# Fitting a minibinder to a CRISPR-associated endonuclease

A histidine projects from a helix of the target, a CRISPR-associated endonuclease, near a hydrophobic patch and a cysteine-bearing loop. An 89-residue minibinder lays its strands across this site. All structures and binding effects here are inferred by computation, not observed.

Target sequence: MERDGGYCIVCGRPGSPWCHYIPRSHGGLGIAENIITLCDTCHFLYDQSYLRRPFKSTIEHYLKSKYPDWDETKLIYRKGT

Starting binder: QKRKEFFLYSAEITGKAFTREQAEKAAKEVVKKLGASDAIIVNIFAEDGTTYRFRFRDDNSTDVANTIRVGNGKPDKAHIFIFASKEVQ

Here is the predicted structure of the unmutated complex.
């Protein structure tokens, strides 16, 4: 993903460009507005630590800075419509 | 026993002509207030998409992490997020 330059958007170390802001298990879509680059450490801290909420805020503001009309409710699979 | 704690802080900063030098100065001021830390990463996300990252180490060195710029403007606002770690007793 060229947006992130191959680096973790939190710590700046090399990272994986397949991390979901809203997880697939919660219906998160595989679109660029829901995908970020995180290193293994930051991915773990986001997924499984007491820092989940502040990491979510950091990632949200990053995505809002890249997509002016970013809307979290558009990142989830919806049945119907 | 030593434990490693992680901290994340946020703030809003404003100013015209928010340059790399001004971003670095703002980051250093926040790092100074945090005190001793093993590692500190400062992310600054400007509203025009400009991104600055600074890495501070406890070995008396300061690295600049990757800077990603997507806008050419001079943003009036940016959000600063500081990710830090510290060993505690």
């Amino acid at each position: 993903m060229e947006r992130d330059g191959g680096y973790c958007i939190v710590c700046g170390r090399p990272g994986s460009p397949w991390c979901h802001y809203i997880p697939r298990s919660h219906g998160g879509l595989g679109i660029a507005e829901n995908i970020i680059t995180l290193c293994d450490t930051c991915h773990f801290l986001y997924d499984q630590s007491y820092l989940r909420r502040p990491f979510k805020s950091t990632i949200e503001h990053y995505l809002k800075s890249k997509y002016p009309d970013w809307d979290e409710t558009k990142l989830i699979y919806r049945k119907g419509t | 026993q030593k434990r490693k704690e992680f901290f994340l802080y946020s703030a809003e900063i404003t100013g015209k002509a928010f340059t790399r030098e001004q971003a670095e100065k703002a980051a250093k001021e926040v790092v100074k207030k945090l005190g001793a830390s093993d590692a500190i990463i400062v992310n600054i996300f400007a509203e025009d998409g400009t991104t600055y990252r600074f890495r501070f180490r406890d070995d008396n060195s300061t690295d600049v992490a990757n800077t990603i710029r997507v806008g050419n403007g001079k943003p009036d606002k940016a959000h600063i997020f500081i990710f830090a770690s510290k060993e505690v007793q």

Each mutant is made from, and compared with, the parent: the best design so far. Residues belong to the binder unless assigned to the target.

## The sheet and the cysteine loop

Q: Does binding survive tyrosine in place of Asn43 and glutamine in place of Val70 intact?

A: No, predicted binding weakens greatly. Asn43 hydrogen-bonds to the backbone of target Val10, while Val70 has no steady contact. The mutant cannot be placed confidently, perhaps because tyrosine is too bulky to replace that short amide.

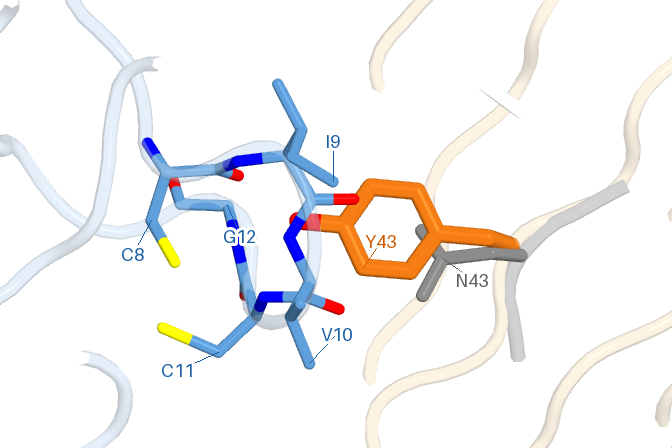
Tyrosine (new, orange) in place of Asn43 (old, gray), overlaid on the parent's pose beside target Cys8 through Gly12 (blue). Throughout, dashed lines are the polar contacts of just the one model drawn; the text goes by what most predictions agree on, which may be fewer bonds.

Q: How would you describe the impact of lysine in place of Phe6 and tyrosine in place of Arg53?

A: Strongly negative, the prediction suggests. Phe6 rests against target Leu45, and Arg53 hydrogen-bonds to the backbone of target Ile9. No reliable pose remains, and either mutation could be responsible.

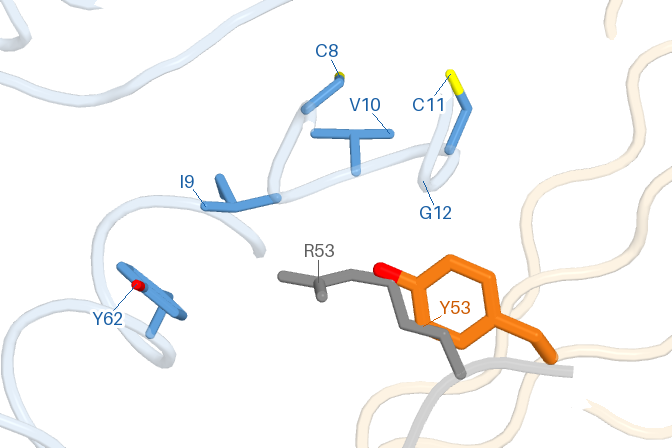
Tyrosine in place of Arg53, near target Ile9, Gly12 and Tyr62.

Q: Is leucine in place of Phe45, with glutamate in place of Asn66, harmful or helpful?

A: Very harmful, as modelled, leaving the pose uncertain. Phe45 nestles against target Thr58, His61 and Tyr62, a surface leucine may be too small to cover. Asn66 only grazes the target.

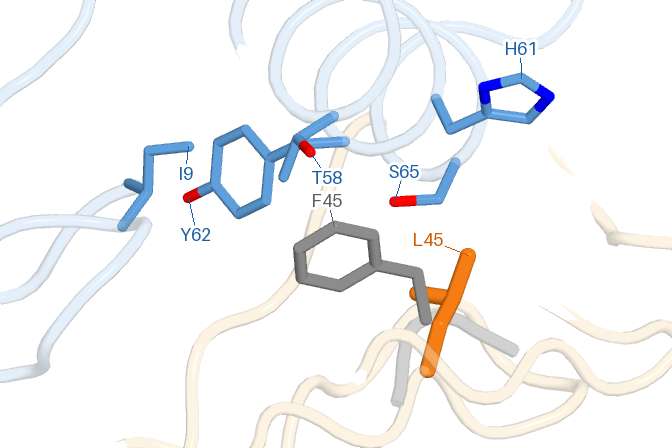
Leucine in place of Phe45, overlaid near target Thr58, His61 and Tyr62.

Q: Does binding survive phenylalanine in place of Val70 and tryptophan in place of Phe83?

A: No, computed binding falls sharply, with no convincing pose. Phe83 sits among target Val10, Leu45 and Phe55, where tryptophan may not fit.

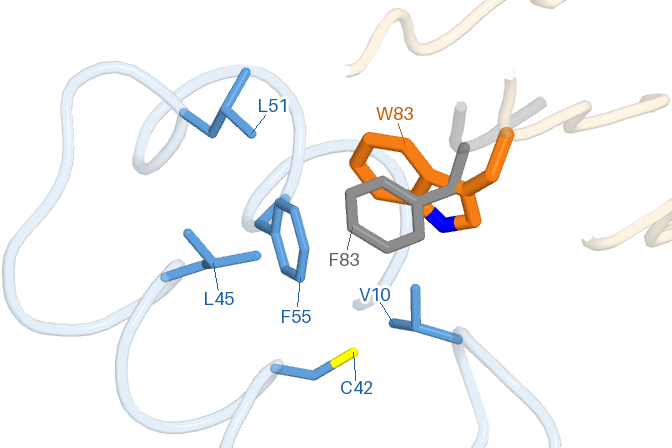
Tryptophan in place of Phe83, overlaid near target Val10, Leu45 and Phe55.

## The helix bearing target His61

Q: What is the impact of aspartate in place of Gly49 and glutamine in place of Phe81?

A: Strongly negative in prediction. The Gly49 backbone hydrogen-bonds to target Lys66, and Phe81 covers target Ser57, Thr58 and His61. Without a dependable mutant pose, the cause stays open.

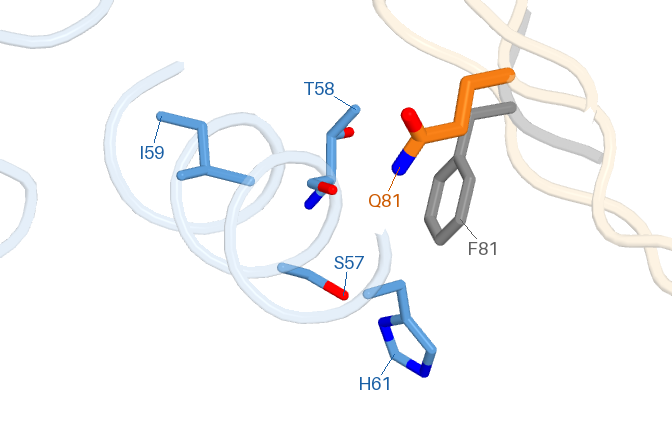
Glutamine in place of Phe81, overlaid near target Ser57, Thr58 and His61.

Q: Are valine in place of Ile41, phenylalanine in place of His79 and serine in place of Phe81 harmful or helpful?

A: Very helpful, as predicted binding goes, and this mutant becomes the parent. Val41 keeps the contact with target Cys11. Phe79 reaches target Thr58 and His61, where histidine met only the latter. Ser81 trades the old ring's broad packing for a hydrogen bond and contact with target Thr58. A small hydroxyl beside a ring may suit this partly polar helix, though no mutation is tested alone.

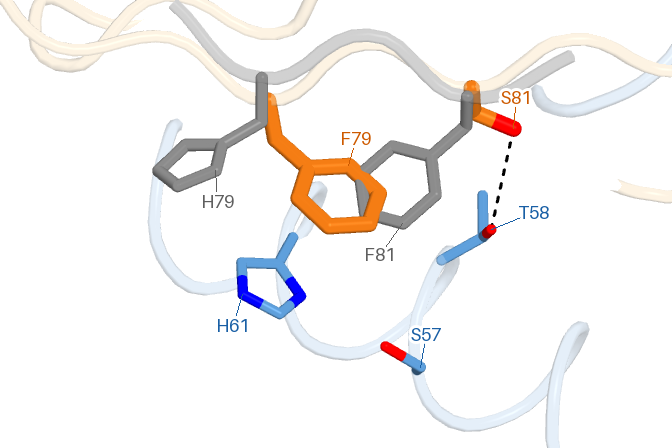
Serine in place of Phe81 and phenylalanine in place of His79, near target Ser57, Thr58 and His61.

Q: Does binding survive glutamine in place of Phe6, leucine in place of Phe45 and aspartate in place of Phe79?

A: No, it is expected to weaken severely. Phe6 lies against target Thr41 and Leu45, while the other rings share target Thr58 and His61. Removing so much aromatic surface probably explains why no clear pose emerges.

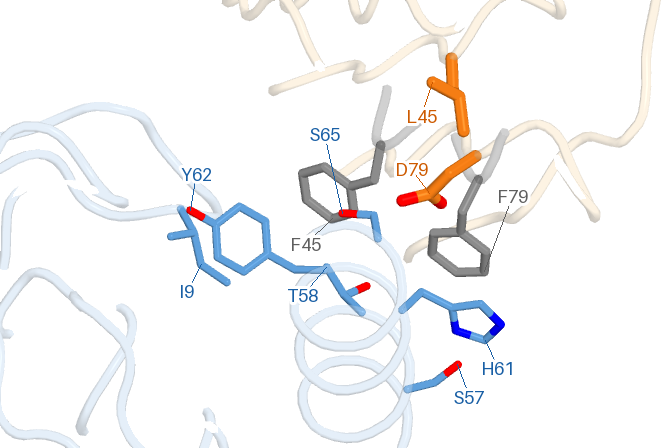
Leucine in place of Phe45 and aspartate in place of Phe79, overlaid near target Thr58, His61 and Tyr62.

## The hydrophobic patch and its neighbours

Q: How would you describe the impact of leucine in place of Phe6 and asparagine in place of Arg53?

A: Strongly negative, by computation, with the pose unresolved. Leucine stays hydrophobic but lacks the flat ring, and asparagine is probably too short to reach the backbone of target Ile9.

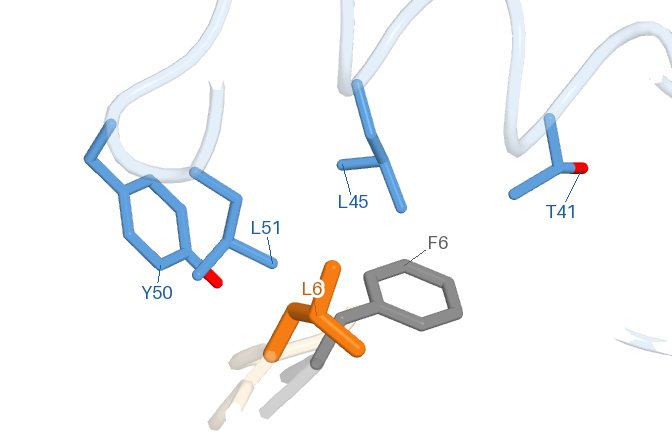
Leucine in place of Phe6, overlaid near target Thr41, Leu45 and Tyr50.

Q: Are aspartate in place of Glu5, lysine in place of Phe7 and histidine in place of Arg53 harmful or helpful?

A: Very harmful in the model, which finds no firm placement. Glu5 and Phe7 merely brush the target, so suspicion falls on losing Arg53, which lies along target Ile9 and Gly12.

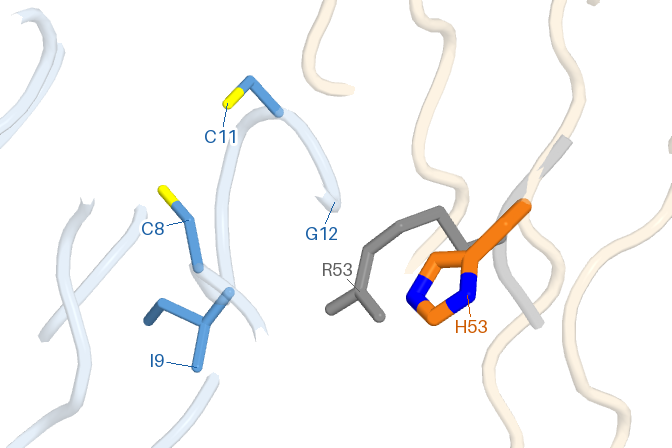
Histidine in place of Arg53, overlaid near target Ile9 and Gly12.

Q: Does binding survive glutamine in place of Val41 and isoleucine in place of Phe83?

A: No, modelled binding drops steeply and the pose becomes doubtful. Both parent residues touch target Cys11, and Phe83 also meets target Val10, Cys42, Leu45 and Phe55. Added polarity and reduced bulk may each suit this patch poorly.

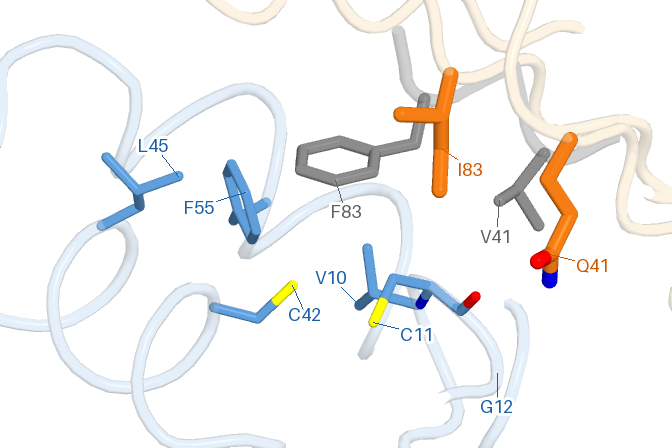
Isoleucine in place of Phe83 and glutamine in place of Val41, near target Cys11, Leu45 and Phe55.

Q: What is the impact of leucine in place of Phe45, aspartate in place of Glu47 and lysine in place of Arg53?

A: Strongly negative in prediction, with no trustworthy pose. Glu47 only skims target Ser65. The other changes look conservative, but leucine lacks the ring and lysine lacks arginine's broad hydrogen-bonding group.

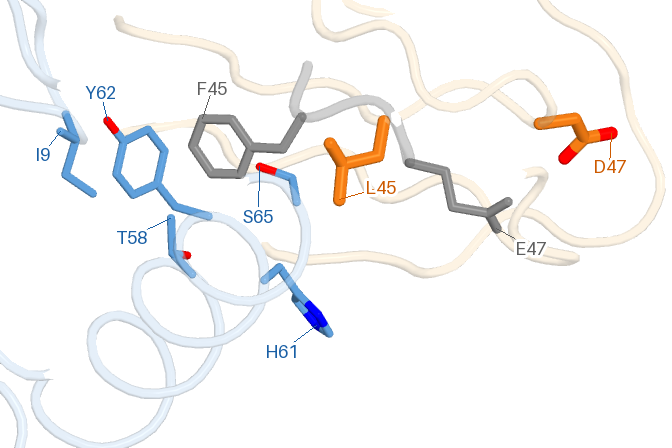
Leucine in place of Phe45 and aspartate in place of Glu47, near target His61, Tyr62 and Ser65.

Q: Are arginine in place of Leu8, serine in place of Phe79 and tryptophan in place of Phe83 harmful or helpful?

A: Very harmful, as computed, and placement is uncertain. Leu8 leans on target Pro54 and Phe55, an unlikely home for a charge. Shrinking one ring position and enlarging another may add to the cost.

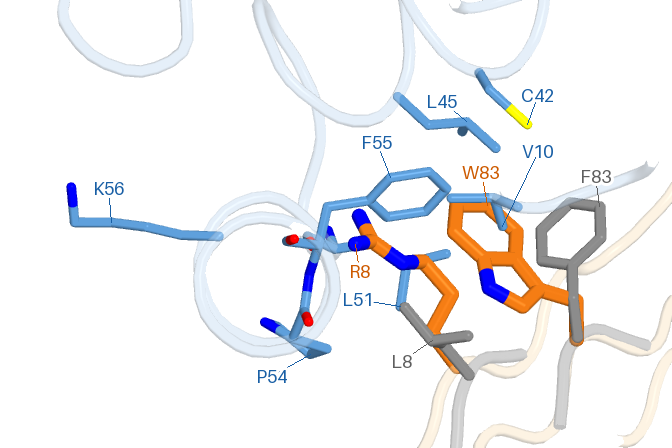
Tryptophan in place of Phe83 and arginine in place of Leu8, overlaid near target Leu45, Pro54 and Phe55.

Q: Does binding survive glutamine in place of Asn43 and tyrosine in place of Ser81?

A: No, predicted binding is far weaker, without a settled pose. The parent's hydrogen bonds to target Val10 and Thr58 may depend on short side chains.

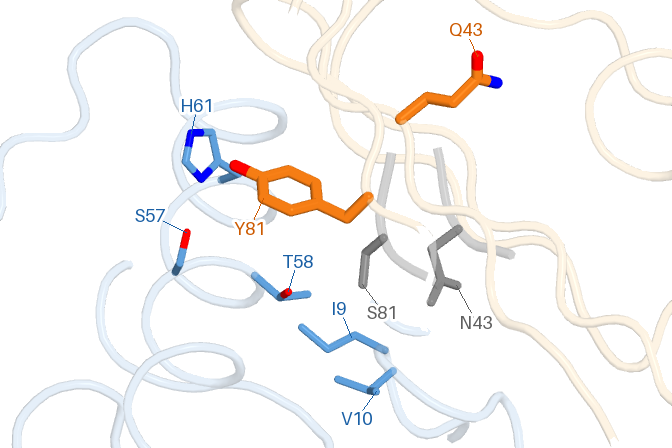
Tyrosine in place of Ser81 and glutamine in place of Asn43, overlaid near target Val10 and Thr58.

Q: How would you describe the impact of methionine in place of Leu8 and glutamate in place of Ala39?

A: Positive, the prediction suggests, and both mutations are carried forward. Met8 keeps the packing against target Pro54 and Phe55. Glu39 forms a salt bridge with target Arg13, where alanine had no steady contact. Elsewhere, the Asn72 and Gly73 backbones gain hydrogen bonds to target Lys66 and Ser65, while Gly49 loses one to that serine. The charge pairing plausibly helps, but its share is unknown.

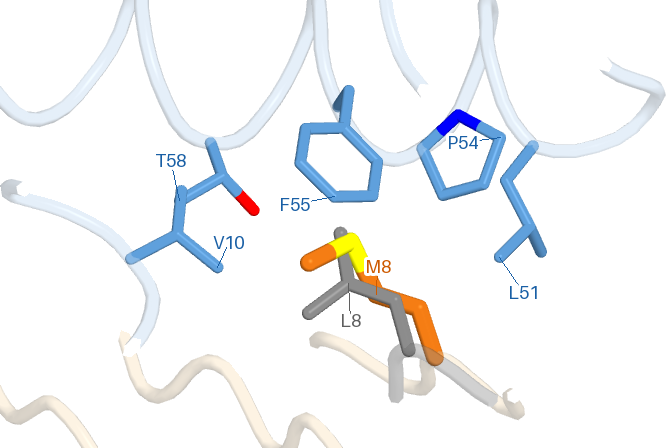
Methionine in place of Leu8, near target Pro54 and Phe55.

Q: Are tyrosine in place of Phe6 and leucine in place of Ile68 harmful or helpful?

A: Neither, apparently: predicted binding is about the same, and the parent stays. Tyr6 preserves the packing against target Thr41 and Leu45 and the backbone hydrogen bond to target Tyr50, suggesting either ring serves. Leu68 gains only glancing contacts.

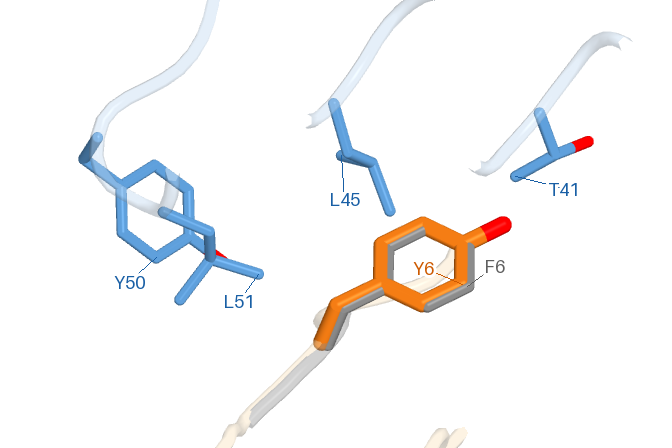
Tyrosine in place of Phe6, near target Thr41, Leu45 and Tyr50.

## From the sheet to the helix end

Q: Does binding survive leucine in place of Phe7 and isoleucine in place of Phe45 intact?

A: No, it is predicted to weaken. Position 7 still grazes target Leu51, but Ile45 holds only target Tyr62, giving up the threonine and histidine. Hydrogen bonds from Thr51, Asn72 and Gly73 also disappear. Spanning this helix seems to take a ring.

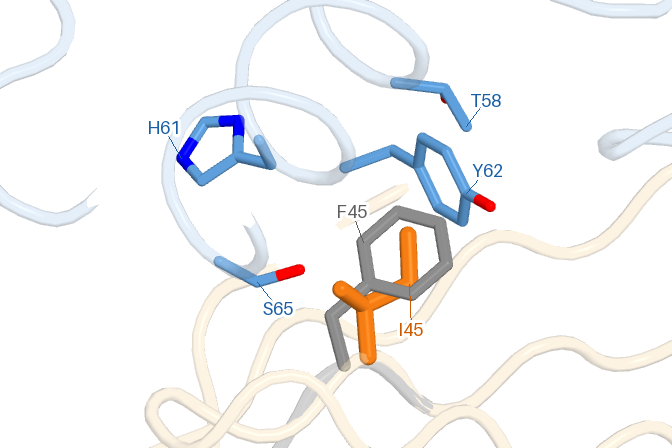
Isoleucine in place of Phe45, near target Thr58, His61 and Tyr62.

Q: What is the impact of alanine in place of Arg53, lysine in place of Arg69 and tyrosine in place of Phe83?

A: Strongly negative, as modelled. Ala53 lets go of target Ile9 and Gly12, position 69 loses its backbone hydrogen bond to target Lys66, and Tyr83 no longer meets target Leu45. Every mutant lacking Arg53 fares badly, suggesting its reach matters, although it never changes alone.

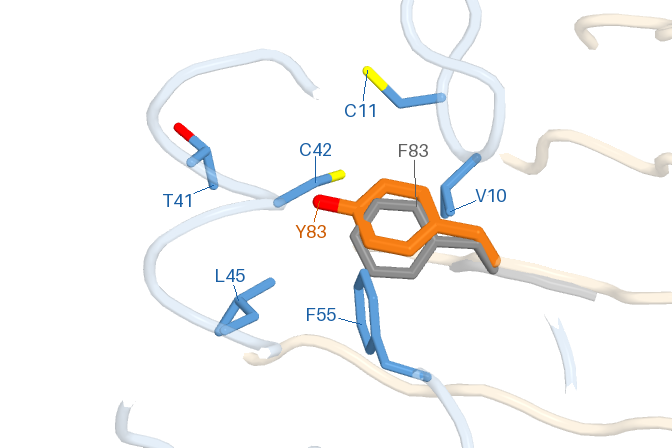
Tyrosine in place of Phe83, near target Val10, Cys42, Leu45 and Phe55.

Q: Are leucine in place of Arg69, methionine in place of Gly71 and arginine in place of Phe79 harmful or helpful?

A: Very harmful, by prediction. Positions 69 and 71 lose touch with the helix end. Arg79 keeps target His61 but trades target Thr58 for target Lys64, whose like charge may be unfavorable.

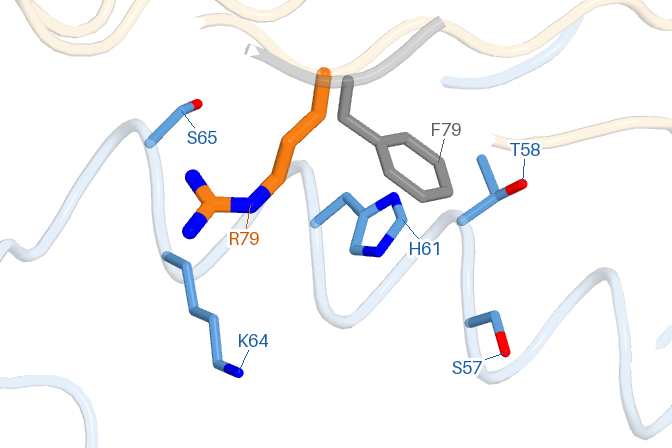
Arginine in place of Phe79, near target Thr58, His61 and Lys64.

Q: Does binding survive glycine in place of Met8, aspartate in place of Asn72 and serine in place of Gly73?

A: No, computed binding weakens greatly. Glycine has no side chain to cover target Pro54 and Phe55, and the mutated loop loses its backbone hydrogen bonds to target Ser65 and Lys66. Both losses may contribute.

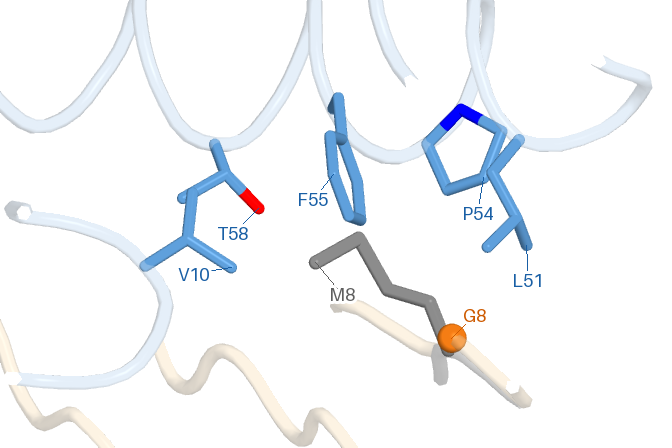
Glycine in place of Met8, near target Leu51, Pro54 and Phe55.

## The whole interface

The best design carries methionine in place of Leu8, glutamate in place of Ala39, valine in place of Ile41, phenylalanine in place of His79 and serine in place of Phe81. It is predicted to bind far better than the start, with a confidently modelled interface.

Final binder: QKRKEFFMYSAEITGKAFTREQAEKAAKEVVKKLGASDEIVVNIFAEDGTTYRFRFRDDNSTDVANTIRVGNGKPDKAFISIFASKEVQ

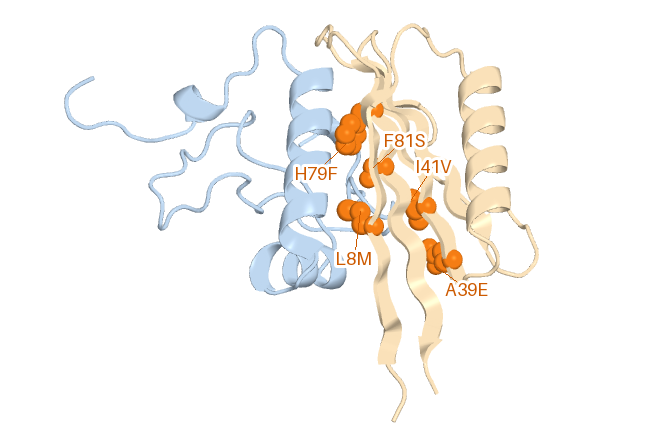
The final complex, with the target pale blue, the binder pale orange and the changed side chains as orange spheres.

Because mutations always come in groups, preferences at single positions are inferences. On the target's hydrophobic patch, the predictions favor phenylalanine at binder position 83, phenylalanine or tyrosine at 6, methionine or leucine at 8, and a branched nonpolar residue at 41. Along the helix bearing target His61, they favor Phe45 and Phe79 beside a small, hydrogen-bonding Ser81.

Among polar contacts, they favor Asn43 and Arg53 against the backbone of the target's cysteine loop, Glu39 opposite target Arg13, and an Asn72–Gly73 loop at the helix end. They argue against putting charges in packing positions, swapping the contacting rings for aliphatic side chains, enlarging Phe83, and changing the reach of Asn43, Arg53 or Ser81.